Scientist: The target is a bacterial polymerase beta nucleotidyltransferase domain-containing protein: MISVSEGQLKIILDIIREFVPHCEVRAFGSRYKWTAKVYSDLDLSIEGEDKLDWTLMENIQEAFQESDLPFRVDILDWNAISPEFKKVIEQGYEVIYTA

The starting binder is this nanobody: EVQLLESGGGEVQPGGSLRLSCAASGFTISRYLMSWYRQAPGKQREWVSTILRFGSTYYAESVKGRFTISRDNAKNTLYLQMSSLRAEDTAVYYCAAEDRWNGPGSEVGDDGEDYWGQGTLVTVKP

Predicted complex (target, then binder):
Amino acid sequence: MISVSEGQLKIILDIIREFVPHCEVRAFGSRYKWTAKVYSDLDLSIEGEDKLDWTLMENIQEAFQESDLPFRVDILDWNAISPEFKKVIEQGYEVIYTA
Amino acid sequence: EVQLLESGGGEVQPGGSLRLSCAASGFTISRYLMSWYRQAPGKQREWVSTILRFGSTYYAESVKGRFTISRDNAKNTLYLQMSSLRAEDTAVYYCAAEDRWNGPGSEVGDDGEDYWGQGTLVTVKP
């Protein structure tokens, strides 16, 4: 379970379901490790079958920015990030959504 | 014109410290994943550290606790503070700007997508 409230999780999952209902979404970084402070960013990796359209990713980013979340949400496309950074994420994550 | 220019390399004794800078022009570093890589003679280039758009930082296990990545958005400059340096840290250090997802005309691994500096040499004396 990631370090967010139940209400915050609902906001996050509602956005994910609206834009990327067929993807797997992983949380990593400080909110996965429970080292987060109240305003620490949430880091998410979104994995579709292939690279996701960049306008879709921009729309998701905007939806998080317009939400009532008190922290920023940084999203990455799993299929676009470097192999080395994939290894970093693989060392510690939680799947928060899957189709 | 897009440019990344590393500086701050040099010779240092074991246990010493150096601060590398990477000055960017022609683009805004806060919109990218900013990374440091290094390449020792005869070895493959290896990832050192990354700072995400909103400031989360990640480190290779070999440098964790000794190196700190940071940036100054007002100066459009990325930094790597290195301490407790060891002989195995000797390498040419590169900064890179990478996309978080593909934008218009952007492709992973294409020179037109990622921006790389020319590198700065760090030598840790035996």

How does it sit on the target?

Colleague: The structures and outcomes here are all predictions, with no measured affinities behind them. Numbering is sequential along each chain, not by an antibody scheme.

The binder's CDR2 loop lies across the target's strand residues Asp43 and Asp74 and reaches Phe85 on a helix. Its framework residue Trp47 rests on that helix too. In CDR3, Arg100 pairs its backbone with target Asp77, while Trp101 leans against another helix, around target Trp54 and Met57. This design is the running best until a variant outranks it.

Scientist: What does the mutation Y58K do?

Colleague: Tyr58 in CDR2 sits against the target's Phe28, Gly29, Phe85 and Val88 and hydrogen-bonds to its Asp43. With lysine, the variant ranks far worse. No reliable binding pose emerges, so the reason is an inference: a flexible, charged chain probably cannot replace a ring that covers a nonpolar patch while placing a hydroxyl at its edge.

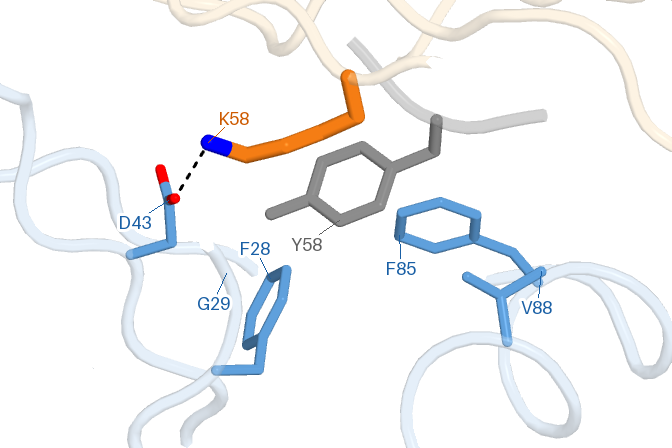
Y58K is shown near target Phe28, Asp43, Phe85 and Val88, with the old side chain gray, the new one orange and target residues blue. Dashes in these pictures mark polar contacts in a single prediction; the text follows the consensus of the predictions, so the two can differ.

Scientist: And F54T, in the same loop?

Colleague: The binder's Phe54 lies against target Gln61, Arg72, Val73 and Asp74, with a backbone hydrogen bond to the last. Predicted binding is reduced. Threonine touches target Asp41 and Asp74 and hydrogen-bonds to Asp43, but the pose shifts. CDR3 gains contacts, while the binder's Thr50 and Leu52 leave target Phe85. The ring may help seat the whole loop.

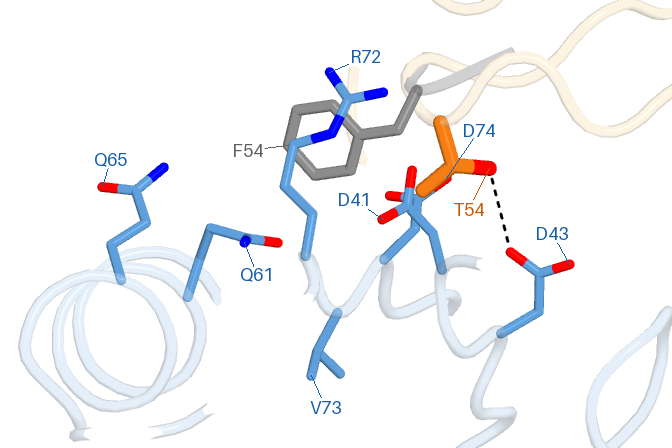
F54T is shown with target Asp41, Asp43, Arg72 and Asp74.

Scientist: What about F54K?

Colleague: This swaps the same ring, beside target Arg72 and Asp74, for lysine. The modelled interaction gets much weaker, and the binder cannot be placed with confidence. Nearby aspartates might seem to invite a positive charge, but losing the flat ring and approaching the target's arginine probably outweigh that attraction.

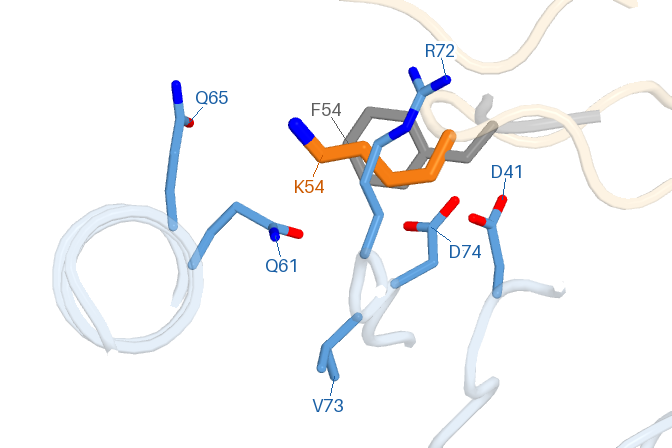
F54K is shown with target Gln61, Arg72, Val73 and Asp74.

Scientist: How does T50R fare?

Colleague: Thr50 in CDR2 touches target Phe85. Arginine there is predicted to destabilize the complex severely. There is no dependable pose to inspect, but a long, charged side chain probably lacks room where a small one meets the target's ring.

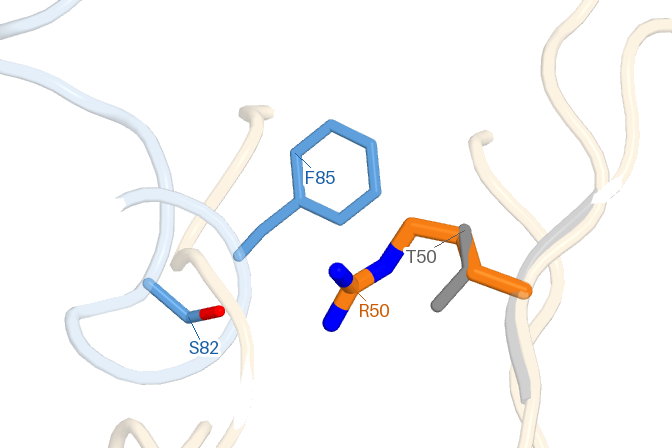
T50R is laid onto the earlier design's pose, beside target Ser82 and Phe85.

Scientist: And T50V together with G55A?

Colleague: Thr50 again starts against target Phe85, and the binder's Gly55 only grazes target Asp41. Predicted binding is essentially unchanged. Valine keeps the Phe85 contact, while alanine has no steady partner. The pose shifts: among other exchanges, binder Arg53 gains a salt bridge to target Asp74, and binder Leu52 loses target Asp43 and Phe85. Gains and losses may cancel, though the two mutations' effects cannot be separated. Neither is kept.

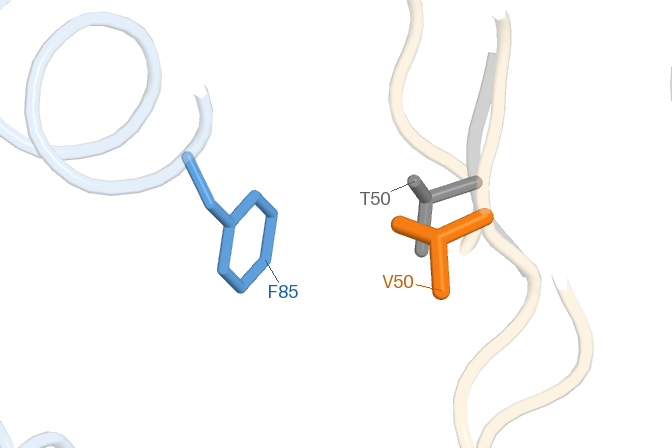
T50V is shown with target Phe85.

Scientist: What happens with E113I?

Colleague: Glu113 in CDR3 has no steady contact with the target. The variant ranks far better and becomes the running best. Isoleucine itself only brushes target Ser82, which hardly explains so large a gain. Elsewhere, binder Leu33 meets target Phe85 and binder Glu98 hydrogen-bonds to the Ser82 backbone, although binder Phe54 loses its bond to target Asp74. Replacing a charge in this acidic loop with a nonpolar group may help its neighbours settle against the target.

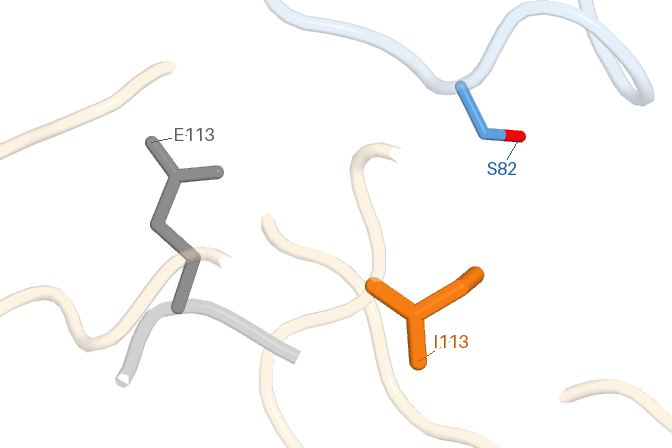
E113I is shown near target Ser82, with the old binder laid onto the new pose.

Scientist: With E113I carried forward, what does F54Y do?

Colleague: The binder's Phe54 now touches target Asp41, Arg72, Val73 and Asp74. The tyrosine variant ranks about the same, so phenylalanine stays. The new ring meets the same residues, suggesting that the hydroxyl is accommodated but adds little.

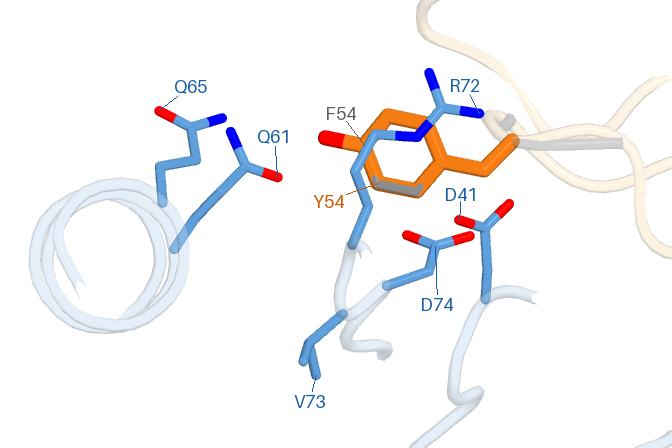
F54Y is shown with target Asp41, Arg72, Val73 and Asp74.

Scientist: What about R100I and N102K together?

Colleague: In CDR3, Arg100 makes a salt bridge to the target's Asp74, hydrogen-bonds to its Gln61, touches its Leu76 and pairs with the backbone of its Asp77. Binder Asn102 hydrogen-bonds to target Lys51. The pair is predicted to boost binding, and both mutations join the running best.

Ile100 keeps the backbone pairing and nestles against target Leu76 and Ile81. Lys102 lies along target Lys51 and Ala80, hydrogen-bonding to the latter's backbone. Meanwhile, binder Arg53 takes over the salt bridge to Asp74. That handover may let position 100 turn nonpolar at little cost, but neither mutation can be credited alone.

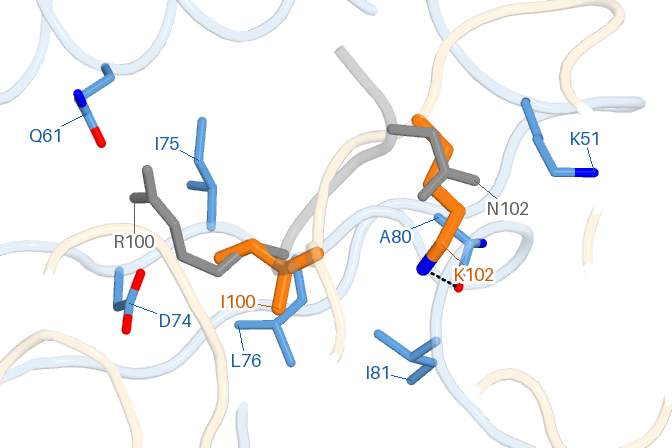
R100I and N102K are shown with target Lys51, Asp74, Leu76, Ala80 and Ile81.

Scientist: How does F54W compare with that design?

Colleague: Here the binder's Phe54 touches target Asp41, Arg72, Val73 and Asp74, and its backbone bonds to Arg72. With tryptophan, the modelled interaction gets weaker. The new residue adds a backbone bond to Asp74 but loses Asp41 and Val73, and binder Arg53 loses its salt bridge. The larger ring probably disturbs its neighbour.

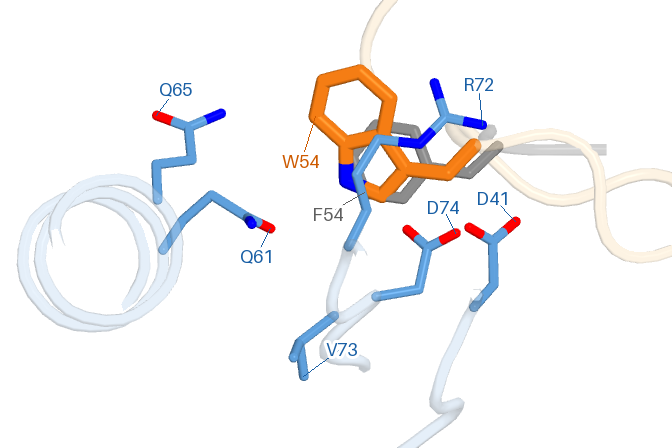
F54W is shown with target Asp41, Arg72, Val73 and Asp74.

Scientist: And W101Y?

Colleague: Trp101 in CDR3 spans the target's Trp54, Met57, Glu58, Gln61 and Ile75, and hydrogen-bonds to the Ile75 backbone. Tyrosine is predicted to diminish binding. It keeps Trp54 and Met57 and bonds to Glu58, but no longer reaches Gln61 or Ile75. A single ring seems unable to match tryptophan's breadth and hydrogen-bond geometry.

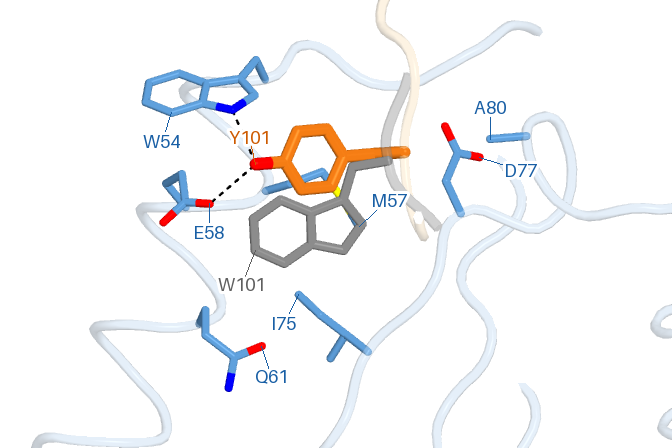
W101Y is shown with target Trp54, Met57, Glu58 and Ile75.

Scientist: What does R53Y do?

Colleague: Arg53 in CDR2 hydrogen-bonds to target Gln61 and lies against target Asp74, forming the salt bridge. Predicted binding is sharply reduced. Tyrosine makes only a backbone bond to Asp74, and binder Ile100 loses both target Ile81 and its pairing with target Asp77. With Arg100 already replaced, this mutation probably leaves Asp74 without a positive partner, and the disturbance extends into CDR3.

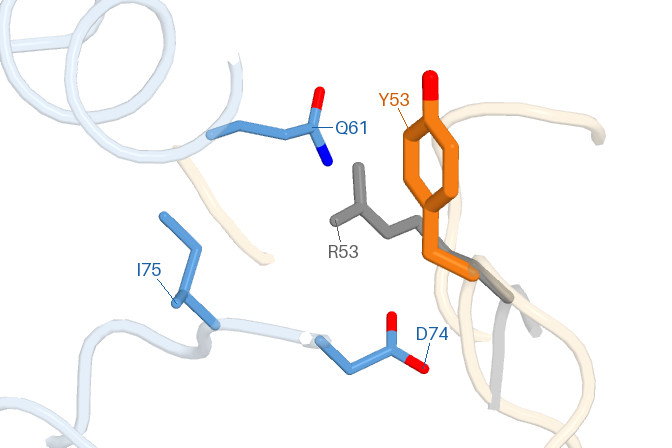
R53Y is shown with target Gln61, Asp74 and Ile75.

Scientist: What about F54R?

Colleague: It replaces the ring lying over target Asp41 and Arg72 through Asp74. This variant ranks worse. Arginine still touches Arg72 and Asp74, but brings its positive charge close to that of Arg72, and binder Arg53 loses its bond to target Gln61. Repulsion is a plausible contributor, consistent with the lysine result.

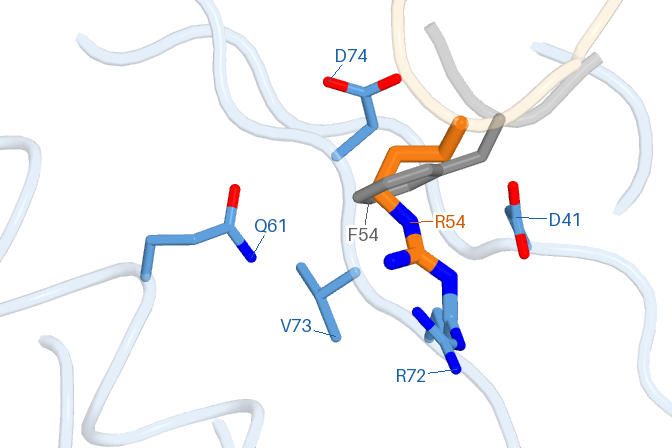
F54R is shown with target Asp41, Gln61, Arg72 and Asp74.

Scientist: How does W101E fare?

Colleague: The binder's Trp101 bridges the target's Trp54 helix and its strand residue Ile75. Glutamate is predicted to destabilize the complex. It still touches target Trp54 and Met57, but gives up Ile75 and puts a negative charge near target Glu58. As with tyrosine, lost coverage is the likely cost, here perhaps with repulsion as well.

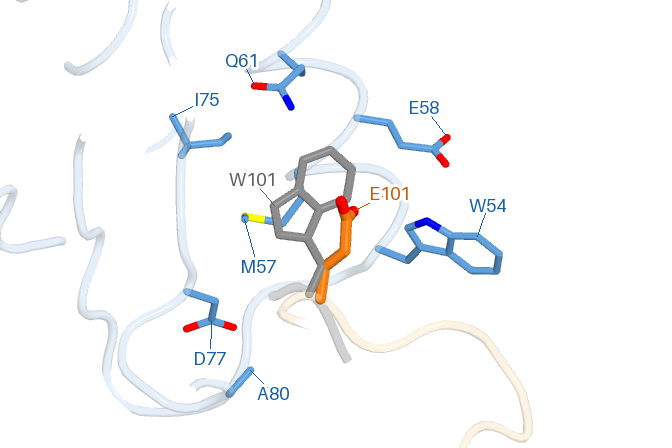
W101E is shown with target Trp54, Met57, Glu58 and Ile75.

Scientist: And L52V?

Colleague: Leu52 in CDR2 contacts target Phe28, Asp43 and Phe85. With valine, predicted binding is reduced. Only the Phe85 contact survives. Both side chains are nonpolar, so the problem is probably reach: valine is a carbon shorter and branches closer to the backbone.

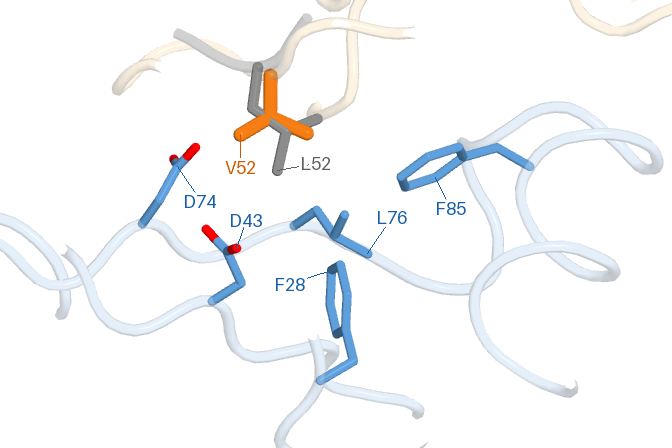
L52V is shown with target Phe28, Asp43 and Phe85.

Scientist: What happens with I100P?

Colleague: The binder's Ile100 touches target Leu76 and Ile81 and pairs with the backbone of target Asp77. The modelled interaction gets stronger, making this the running best. Proline gives up Ile81 but keeps Leu76 and the backbone bond, and binder Leu33 now reaches Leu76 too. Proline has no amide hydrogen to donate, but its carbonyl can still accept a bond. Its ring may hold the loop in a shape suited to that pairing.

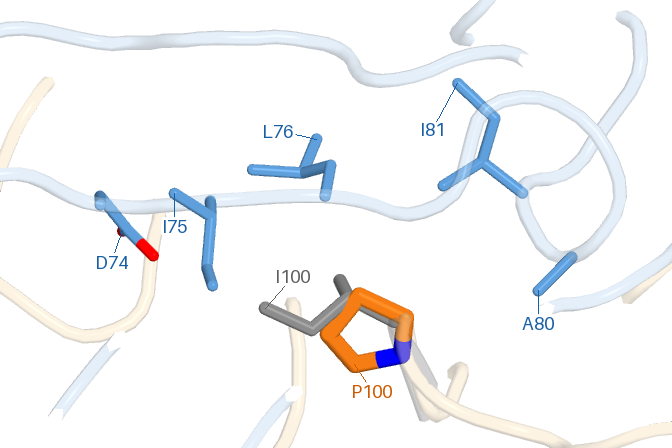
I100P is shown with target Ile75, Leu76 and Ile81.

Scientist: What does G112F do?

Colleague: Gly112 in CDR3 makes only glancing contact with target Ser82 and Pro83. Predicted binding is about unchanged, so glycine stays. Phenylalanine spreads over target Ala80, Ile81, Ser82 and Pro83, and the contacts alone do not explain why this brings no gain. Losing glycine's backbone freedom might offset the added surface.

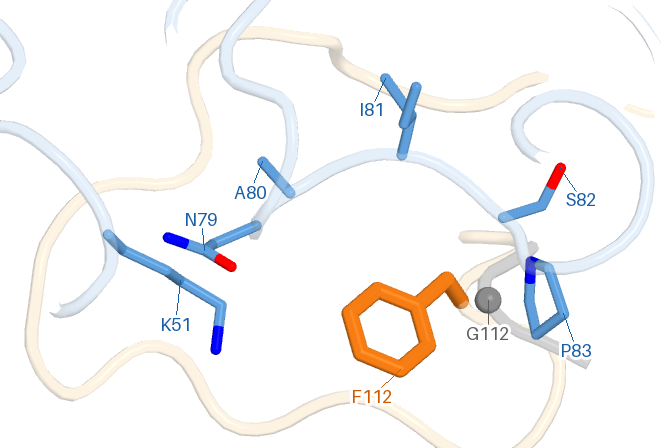
G112F is shown with target Ala80, Ile81, Ser82 and Pro83.

Scientist: Which design is best overall?

Colleague: The one carrying R100P, N102K and E113I relative to the start, all in CDR3. It ranks far better than the starting design, and its interface is predicted with confidence. Its sequence is: EVQLLESGGGEVQPGGSLRLSCAASGFTISRYLMSWYRQAPGKQREWVSTILRFGSTYYAESVKGRFTISRDNAKNTLYLQMSSLRAEDTAVYYCAAEDPWKGPGSEVGDDGIDYWGQGTLVTVKP

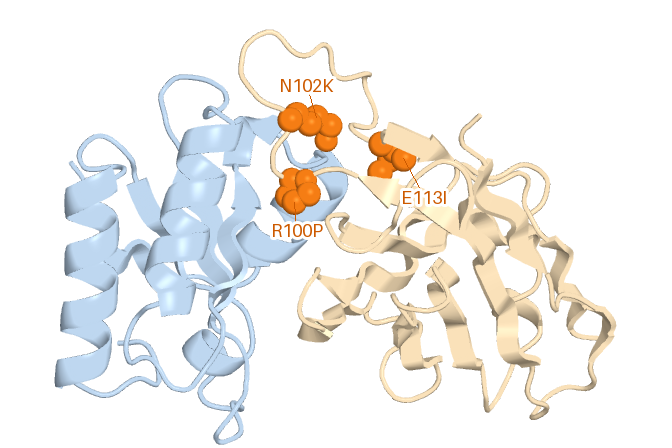
The final complex is shown with the target pale blue, the binder pale orange and side chains that differ from the start as orange spheres.

Scientist: So what does this target want from a binder?

Colleague: In CDR2, the predictions favor a close fit to the nonpolar patch around target Phe28 and Phe85: tyrosine at 58, which also bonds to target Asp43, leucine's reach at 52, and a small side chain at 50. They favor arginine at 53 to pair with target Asp74, at least once binder Arg100 is gone, and a single aromatic ring at 54, either phenylalanine or tyrosine.

In CDR3, they favor tryptophan at 101 to span helix and strand, and proline at 100 against target Leu76, with the backbone bond to target Asp77 intact. Isoleucine is strongly preferred to glutamate at 113, despite little direct contact. Lysine at 102 belongs to the best design, though its own contribution is not isolated.

The predictions argue against positive charges at binder positions 50, 54 and 58, shrinking 52, 54 or 101, enlarging 54 to tryptophan, and placing an acid beside target Glu58. Extra contact, as at binder position 112, does not by itself improve predicted binding.